# Shaping a nanobody interface against an archaeal UPF0033 protein

The target, a UPF0033 domain-containing protein from Archaea: MGGEKIDLKPLEENRYELDVRGYSCPYPEVFARRALEKIDSGEILELKLDNKPSCERVPLAVEEEGHECLDVDQLEKALWIIRIRKKIN

The starting nanobody (VHH): EVQLVESGGGLVQPGGSLTLSCAASGFTFEFSNMAWYRQAPGKKRELVAGISLVGKTKYMDSVKGRFTISRDNAKNSVYLQMNSLRAEDTAVYYCARVLGIWTGDEDDVTSWGQGTLVTVSS

Predicted complex (target, then binder):
Amino acid sequence: MGGEKIDLKPLEENRYELDVRGYSCPYPEVFARRALEKIDSGEILELKLDNKPSCERVPLAVEEEGHECLDVDQLEKALWIIRIRKKIN
Amino acid sequence: EVQLVESGGGLVQPGGSLTLSCAASGFTFEFSNMAWYRQAPGKKRELVAGISLVGKTKYMDSVKGRFTISRDNAKNSVYLQMNSLRAEDTAVYYCARVLGIWTGDEDDVTSWGQGTLVTVSS
């Protein structure tokens, strides 16, 4: 099963989902950065996570590259959503 | 259930200072971007300053160097220190929870406070 491959899934026009539950640091932030490289300026990445430490690290990492973390939302005990807007050039 | 409650507005002379405060509840404050908007009579509401959930800040050009936005996640509060006030700063100031601080687009505002009036007059 392409276990190293993360499937970037379109949700609707200009929005994409990446599910990285089951991964520990630093992989969620690595995969988020890789996904942001594949989408266009101003588009939204929705990242699914299962742990709070990654929810603290991912926003710092993506903001350091100039993207904008829109929010971090906990929907369930082990389900967090981080919404990221790709930087606009 | 989201509540944003502003305070600290008032009448001040040109050159004076005020500190606005906004107490937030009903959401995870540390994971939200926050901003101050203002609306002068007859004008569109405009972004004054924003502070991201990672602490990055943005200011409109006319307030840069005079205003400072800050946040205290332990107190669920955002502040606007306003120095060297001018007549054109007269407006109702609104605390806002926002999806982004960089565009200044009101469509990014998810929650508004009630507003606090700042009047700069001699």

The site spans helical target residues K52, P59, L60 and E63 and strand residues E68 to V72, W80 and R85. Numbering runs sequentially along each chain, without an antibody scheme. All structures and binding effects here are computed, not measured.

Initially, CDR1 of the binder meets target K52, V72 and W80 through E30 and F31, while its N33 hydrogen-bonds to the backbone of target C69 and L70. CDR2 covers target P59, L60, E63 and C69, and CDR3 reaches target E68 and R85.

## K56→R and W102→E

The pair K56→R and W102→E is predicted to be beneficial. In CDR2, lysine packs against target E63 and hydrogen-bonds to its backbone, whereas arginine forms a salt bridge with it. In CDR3, E102 lies against target E68 as tryptophan does, adding a backbone hydrogen bond but bringing like charges together. The new bonds may outweigh that repulsion, though neither substitution is tested alone. This mutant becomes the running best.

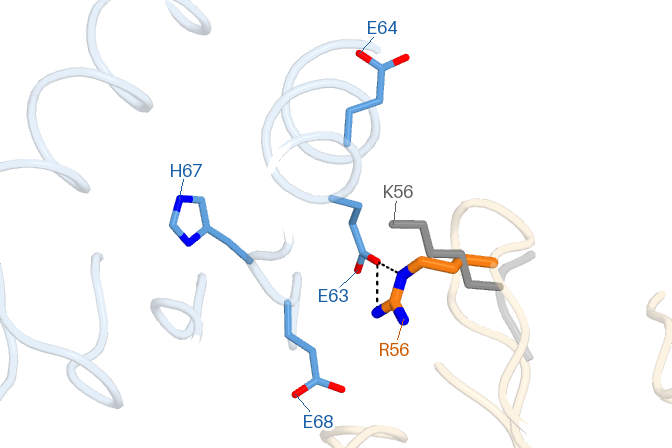
K56→R near target E63 and E68, with the old side chain gray, the new one orange and target residues blue. Only one of the repeated predictions is pictured each time, with dashes for its possible hydrogen bonds; a bond that most other predictions lack is treated as absent in the text.

## F31→M

F31→M in CDR1 is computed to be unfavorable. Phenylalanine rests against target V72 and W80, while methionine retains only V72. A flat ring probably suits this hydrophobic patch better than a flexible chain, and F31 stays.

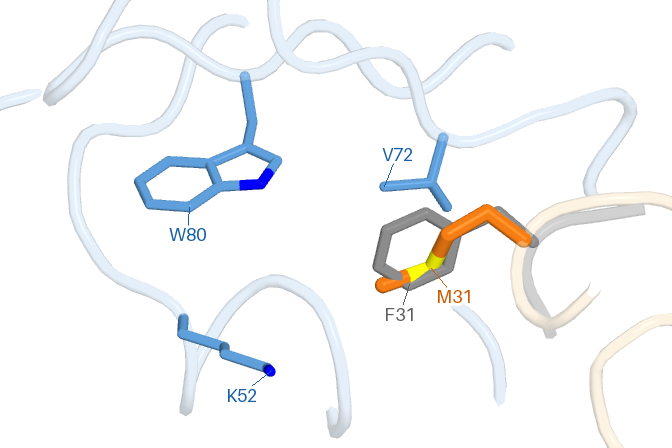
F31→M beside target K52, V72 and W80.

## N33→Y, V54→D and R56→L

Together, N33→Y, V54→D and R56→L greatly reduce predicted binding. The mutant cannot be placed reliably, so only the old contacts offer clues. It removes the side chains bonded to target C69 and E63 and puts an acid where valine meets target P59, L60 and E63. Any of these could hurt, and none is kept.

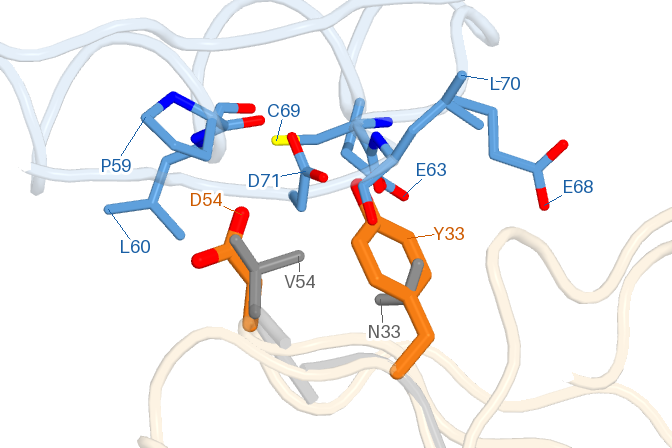
V54→D and N33→Y, laid onto the earlier design's pose, near target P59, L60, E63 and C69.

## N33→F, L53→P and E102→K

The combination N33→F, L53→P and E102→K is strongly disfavored by the calculation and is dropped. No dependable pose emerges. Phenylalanine cannot reproduce asparagine's hydrogen bond to target C69, and proline may distort CDR2 where leucine contacts target P59, C69 and D71. Whether lysine alone would complement target E68 remains unknown.

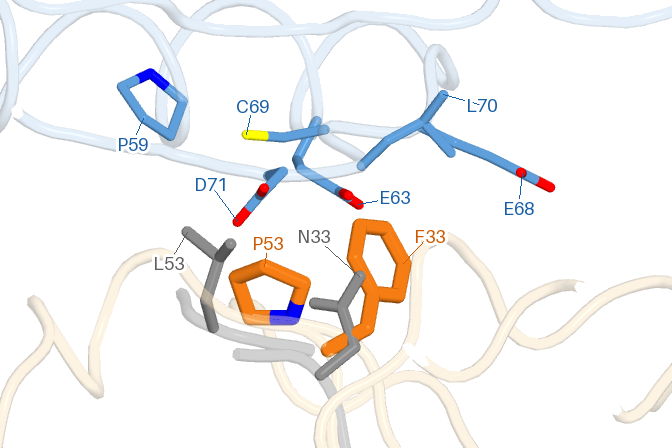
N33→F and L53→P near target P59, C69, L70 and D71.

## V54→I, T57→I and L99→R

With V54→I, T57→I and L99→R, the nanobody is expected to be a much weaker binder. I54 retains valine's contacts with target P59, L60 and E63, and binder position 57 has no lasting contact either way. R99 in CDR3 still touches target L70 and gains a salt bridge to target D71. These contacts do not explain the loss, and the running best stands.

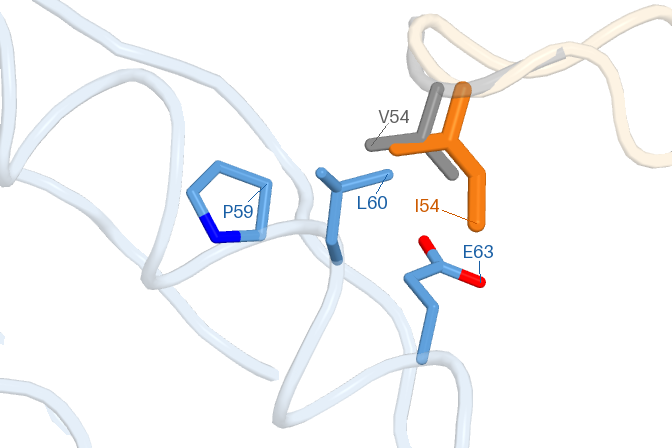
V54→I against target P59, L60 and E63.

## D108→E

Predicted binding is improved by D108→E in CDR3. Both acids form a salt bridge with target R85, but glutamate is one methylene longer and may reach it with better geometry. As the only substitution, it accounts for the gain, and it joins the running best.

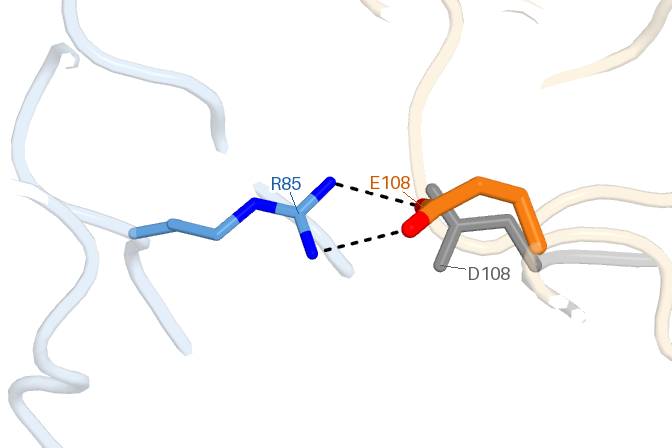
D108→E beside target R85.

## L99→F

L99→F is predicted to be neutral. Leucine only grazes target C69 and L70, whereas the larger ring settles against L70. The added packing brings no clear computed advantage, so L99 remains.

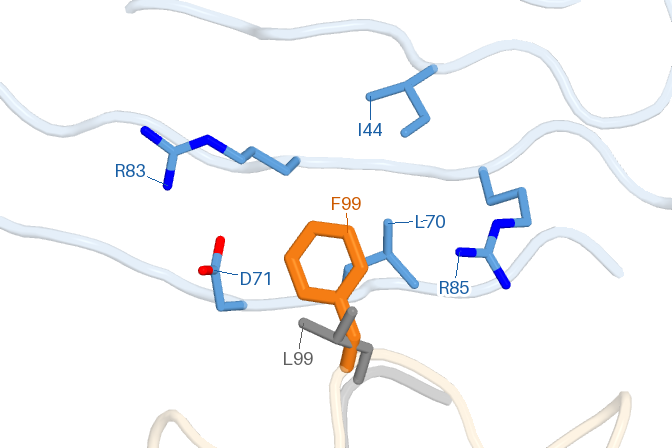
L99→F near target L70, D71, R83 and R85.

## R56→P and G100→Y

R56→P with G100→Y is computed to be highly unfavorable, and the binding geometry is uncertain. Proline cannot maintain the salt bridge to target E63. G100 in CDR3 lightly touches target E68, L70 and R85, so tyrosine may crowd them or disturb a turn that needs glycine. Both substitutions are discarded.

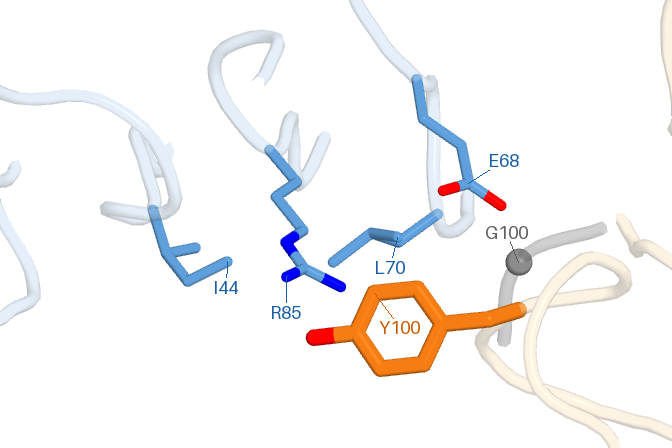
G100→Y near target E68, L70 and R85.

## I101→H

I101→H in CDR3 is predicted to be deleterious. Histidine keeps the backbone hydrogen bond to target E68 and adds packing and another hydrogen bond there. Meanwhile, binder E102 loses both its packing and its like-charge approach to E68, and binder R56 gains packing against target E63. This exchange offers no clear cause for the decline. I101 is retained.

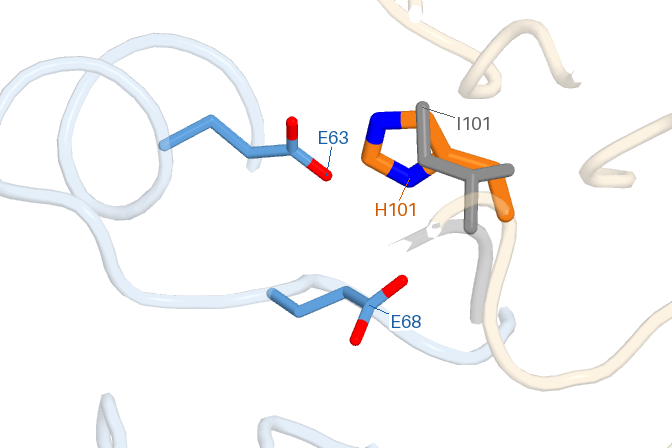
I101→H beside target E63 and E68.

## L53→F and L99→M

After L53→F and L99→M, predicted binding is essentially unchanged. F53 in CDR2 keeps target P59 and C69 as partners and trades D71 for V72. M99, like leucine, only brushes target C69 and L70. These hydrophobic replacements appear tolerated together, but are not carried forward.

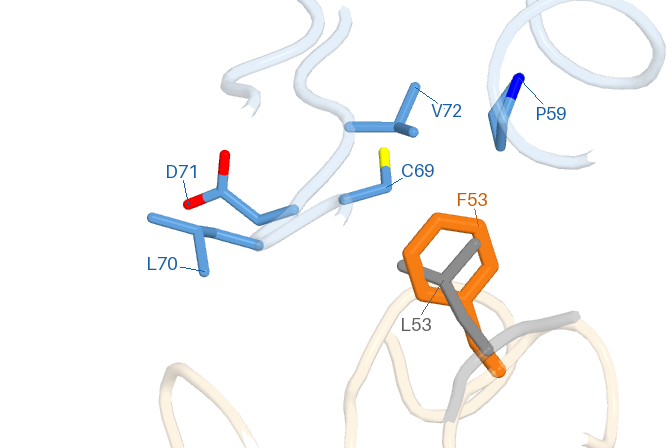
L53→F near target P59, C69, D71 and V72.

## N33→I, L99→W and G100→D

The mutant carrying N33→I, L99→W and G100→D is strongly disfavored by the calculation and is set aside. It yields no trustworthy pose. Isoleucine lacks the amide that bonds to target C69, while tryptophan and aspartate add bulk and charge where CDR3 only skims target L70 and its neighbors. Their effects cannot be separated.

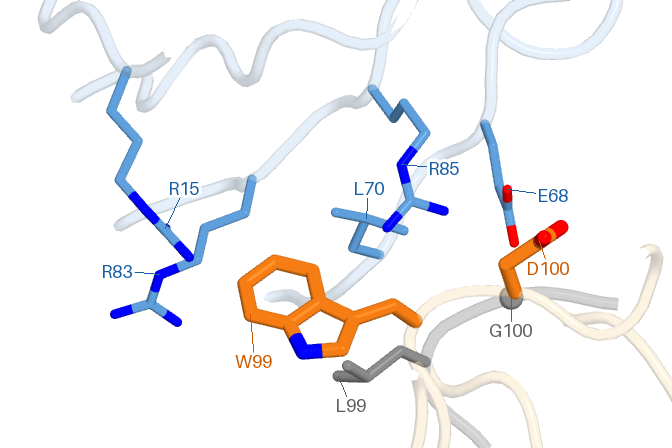
L99→W and G100→D near target E68, L70, R83 and R85.

## F31→Y, S32→H and D105→S

F31→Y, S32→H and D105→S are together computed to be favorable. Tyrosine preserves the aromatic packing against target V72 and W80, and a hydrogen bond appears between its backbone and that of V72. H32 makes glancing contact with target D71, where serine has no steady partner, and binder position 105 has none before or after. CDR1 may now sit better along the target strand, but no single substitution can claim the credit. All three enter the running best.

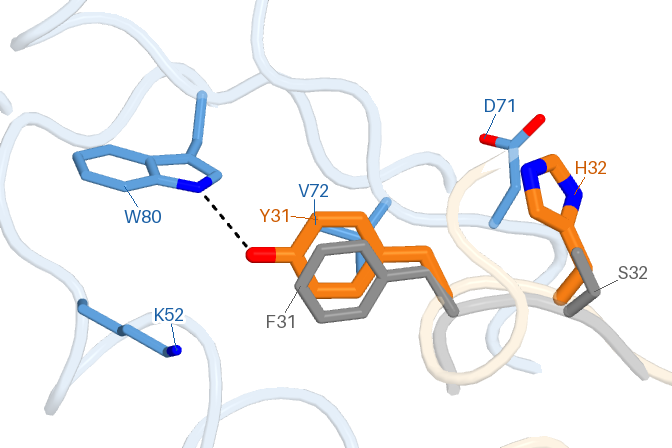
F31→Y and S32→H near target K52, D71, V72 and W80.

## E108→P

E108→P is predicted to be severely deleterious. The salt bridge to target R85 disappears, and proline makes no stable contact in its place. Its rigid ring may also distort CDR3. E108 stays.

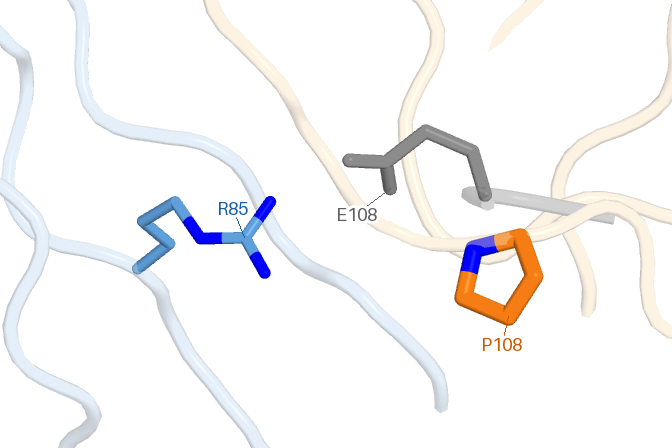
E108→P with target R85.

## E108→H

The E108→H mutant is expected to be a weaker binder. Histidine scarcely reaches target R85, and the salt bridge is lost. Binder N33 gains a hydrogen bond to the backbone of target L70, and binder L99 packs against that residue, but these apparently cannot compensate. Glutamate is again retained.

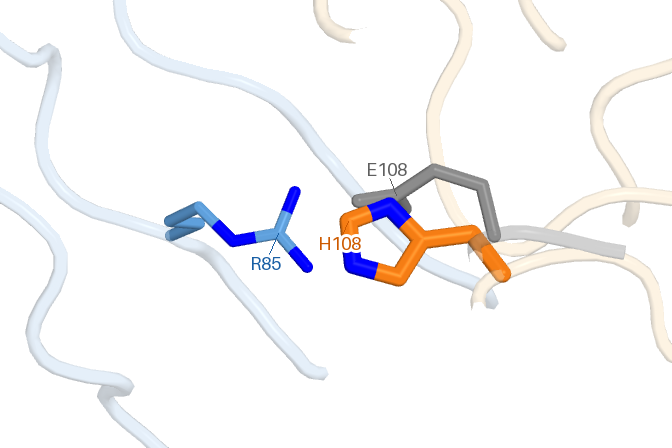
E108→H with target R85.

## Y31→I and N33→V

Predicted binding is sharply reduced by Y31→I and N33→V, and the complex cannot be modelled with confidence. The mutant gives up both the ring lying against target V72 and W80 and the amide bonded to target C69. Either loss could unseat CDR1, and neither substitution is adopted.

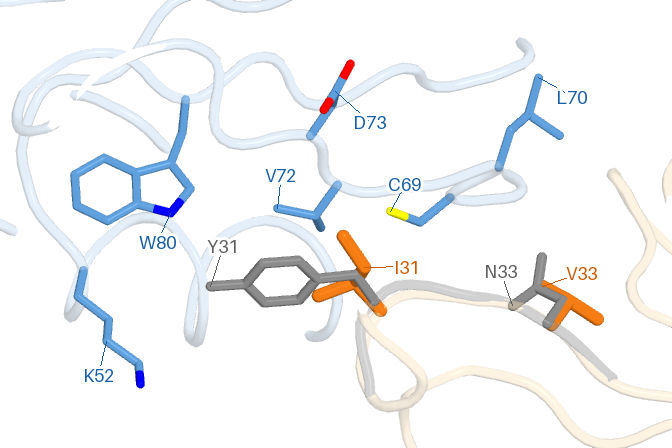
Y31→I and N33→V, laid onto the earlier design's pose, near target C69, L70, V72 and W80.

## Y31→F, N33→V and E108→D

Y31→F, N33→V and E108→D are jointly computed to be very unfavorable. F31 keeps the packing against target V72 and W80 and the backbone hydrogen bond, which therefore does not require tyrosine's hydroxyl. V33 loses the hydrogen bond to target C69, D108 makes only marginal contact with target R85, and binder L53 loses its packing against target P59. These losses plausibly explain the result, and the running best is unchanged.

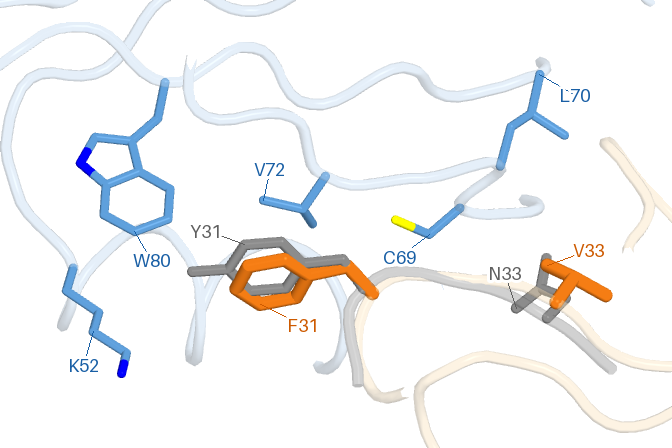
Y31→F and N33→V near target C69, L70, V72 and W80.

## The resulting design and the target's preferences

The overall best design: EVQLVESGGGLVQPGGSLTLSCAASGFTFEYHNMAWYRQAPGKKRELVAGISLVGRTKYMDSVKGRFTISRDNAKNSVYLQMNSLRAEDTAVYYCARVLGIETGSEDEVTSWGQGTLVTVSS

It carries F31→Y, S32→H, K56→R, W102→E, D105→S and D108→E. Its interface is modelled with confidence, and it is expected to be a much stronger binder than the starting nanobody.

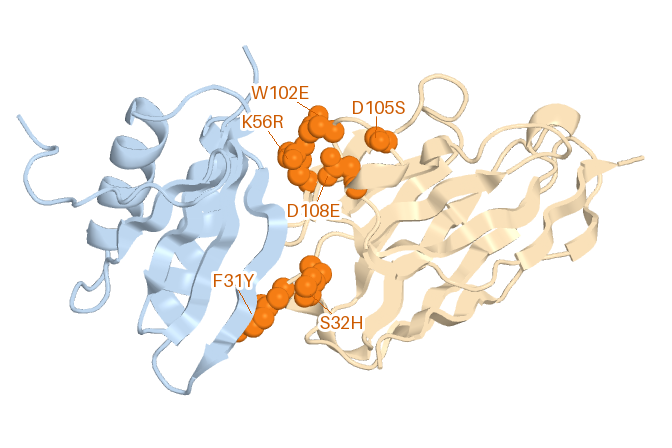
The final complex, with the target pale blue, the binder pale orange and side chains that differ from the start as orange spheres.

The predictions favor a binder with complementary charges at two points: arginine at 56 facing target E63, and glutamate at 108 facing target R85. The evidence is firmest at 108, where single substitutions place glutamate above aspartate, histidine and proline.

In CDR1, they favor an aromatic ring at 31 against target V72 and W80, and asparagine at 33 to bond with the backbone of target C69. Every mutant lacking N33 fares far worse, although each has other substitutions too. Hydrophobic side chains at binder positions 53 and 54 cover the patch around target P59, while binder I101 and E102 engage target E68 through backbone hydrogen bonds. Binder position 99 tolerates phenylalanine, and methionine alongside F53, without gain.

The calculations argue against methionine at 31, histidine at 101 and loss of the acid at 108. Less certainly, because the substitutions come in groups, they discourage proline in CDR2, charge at 54 or 99, and replacement of G100. An added contact does not by itself improve predicted binding.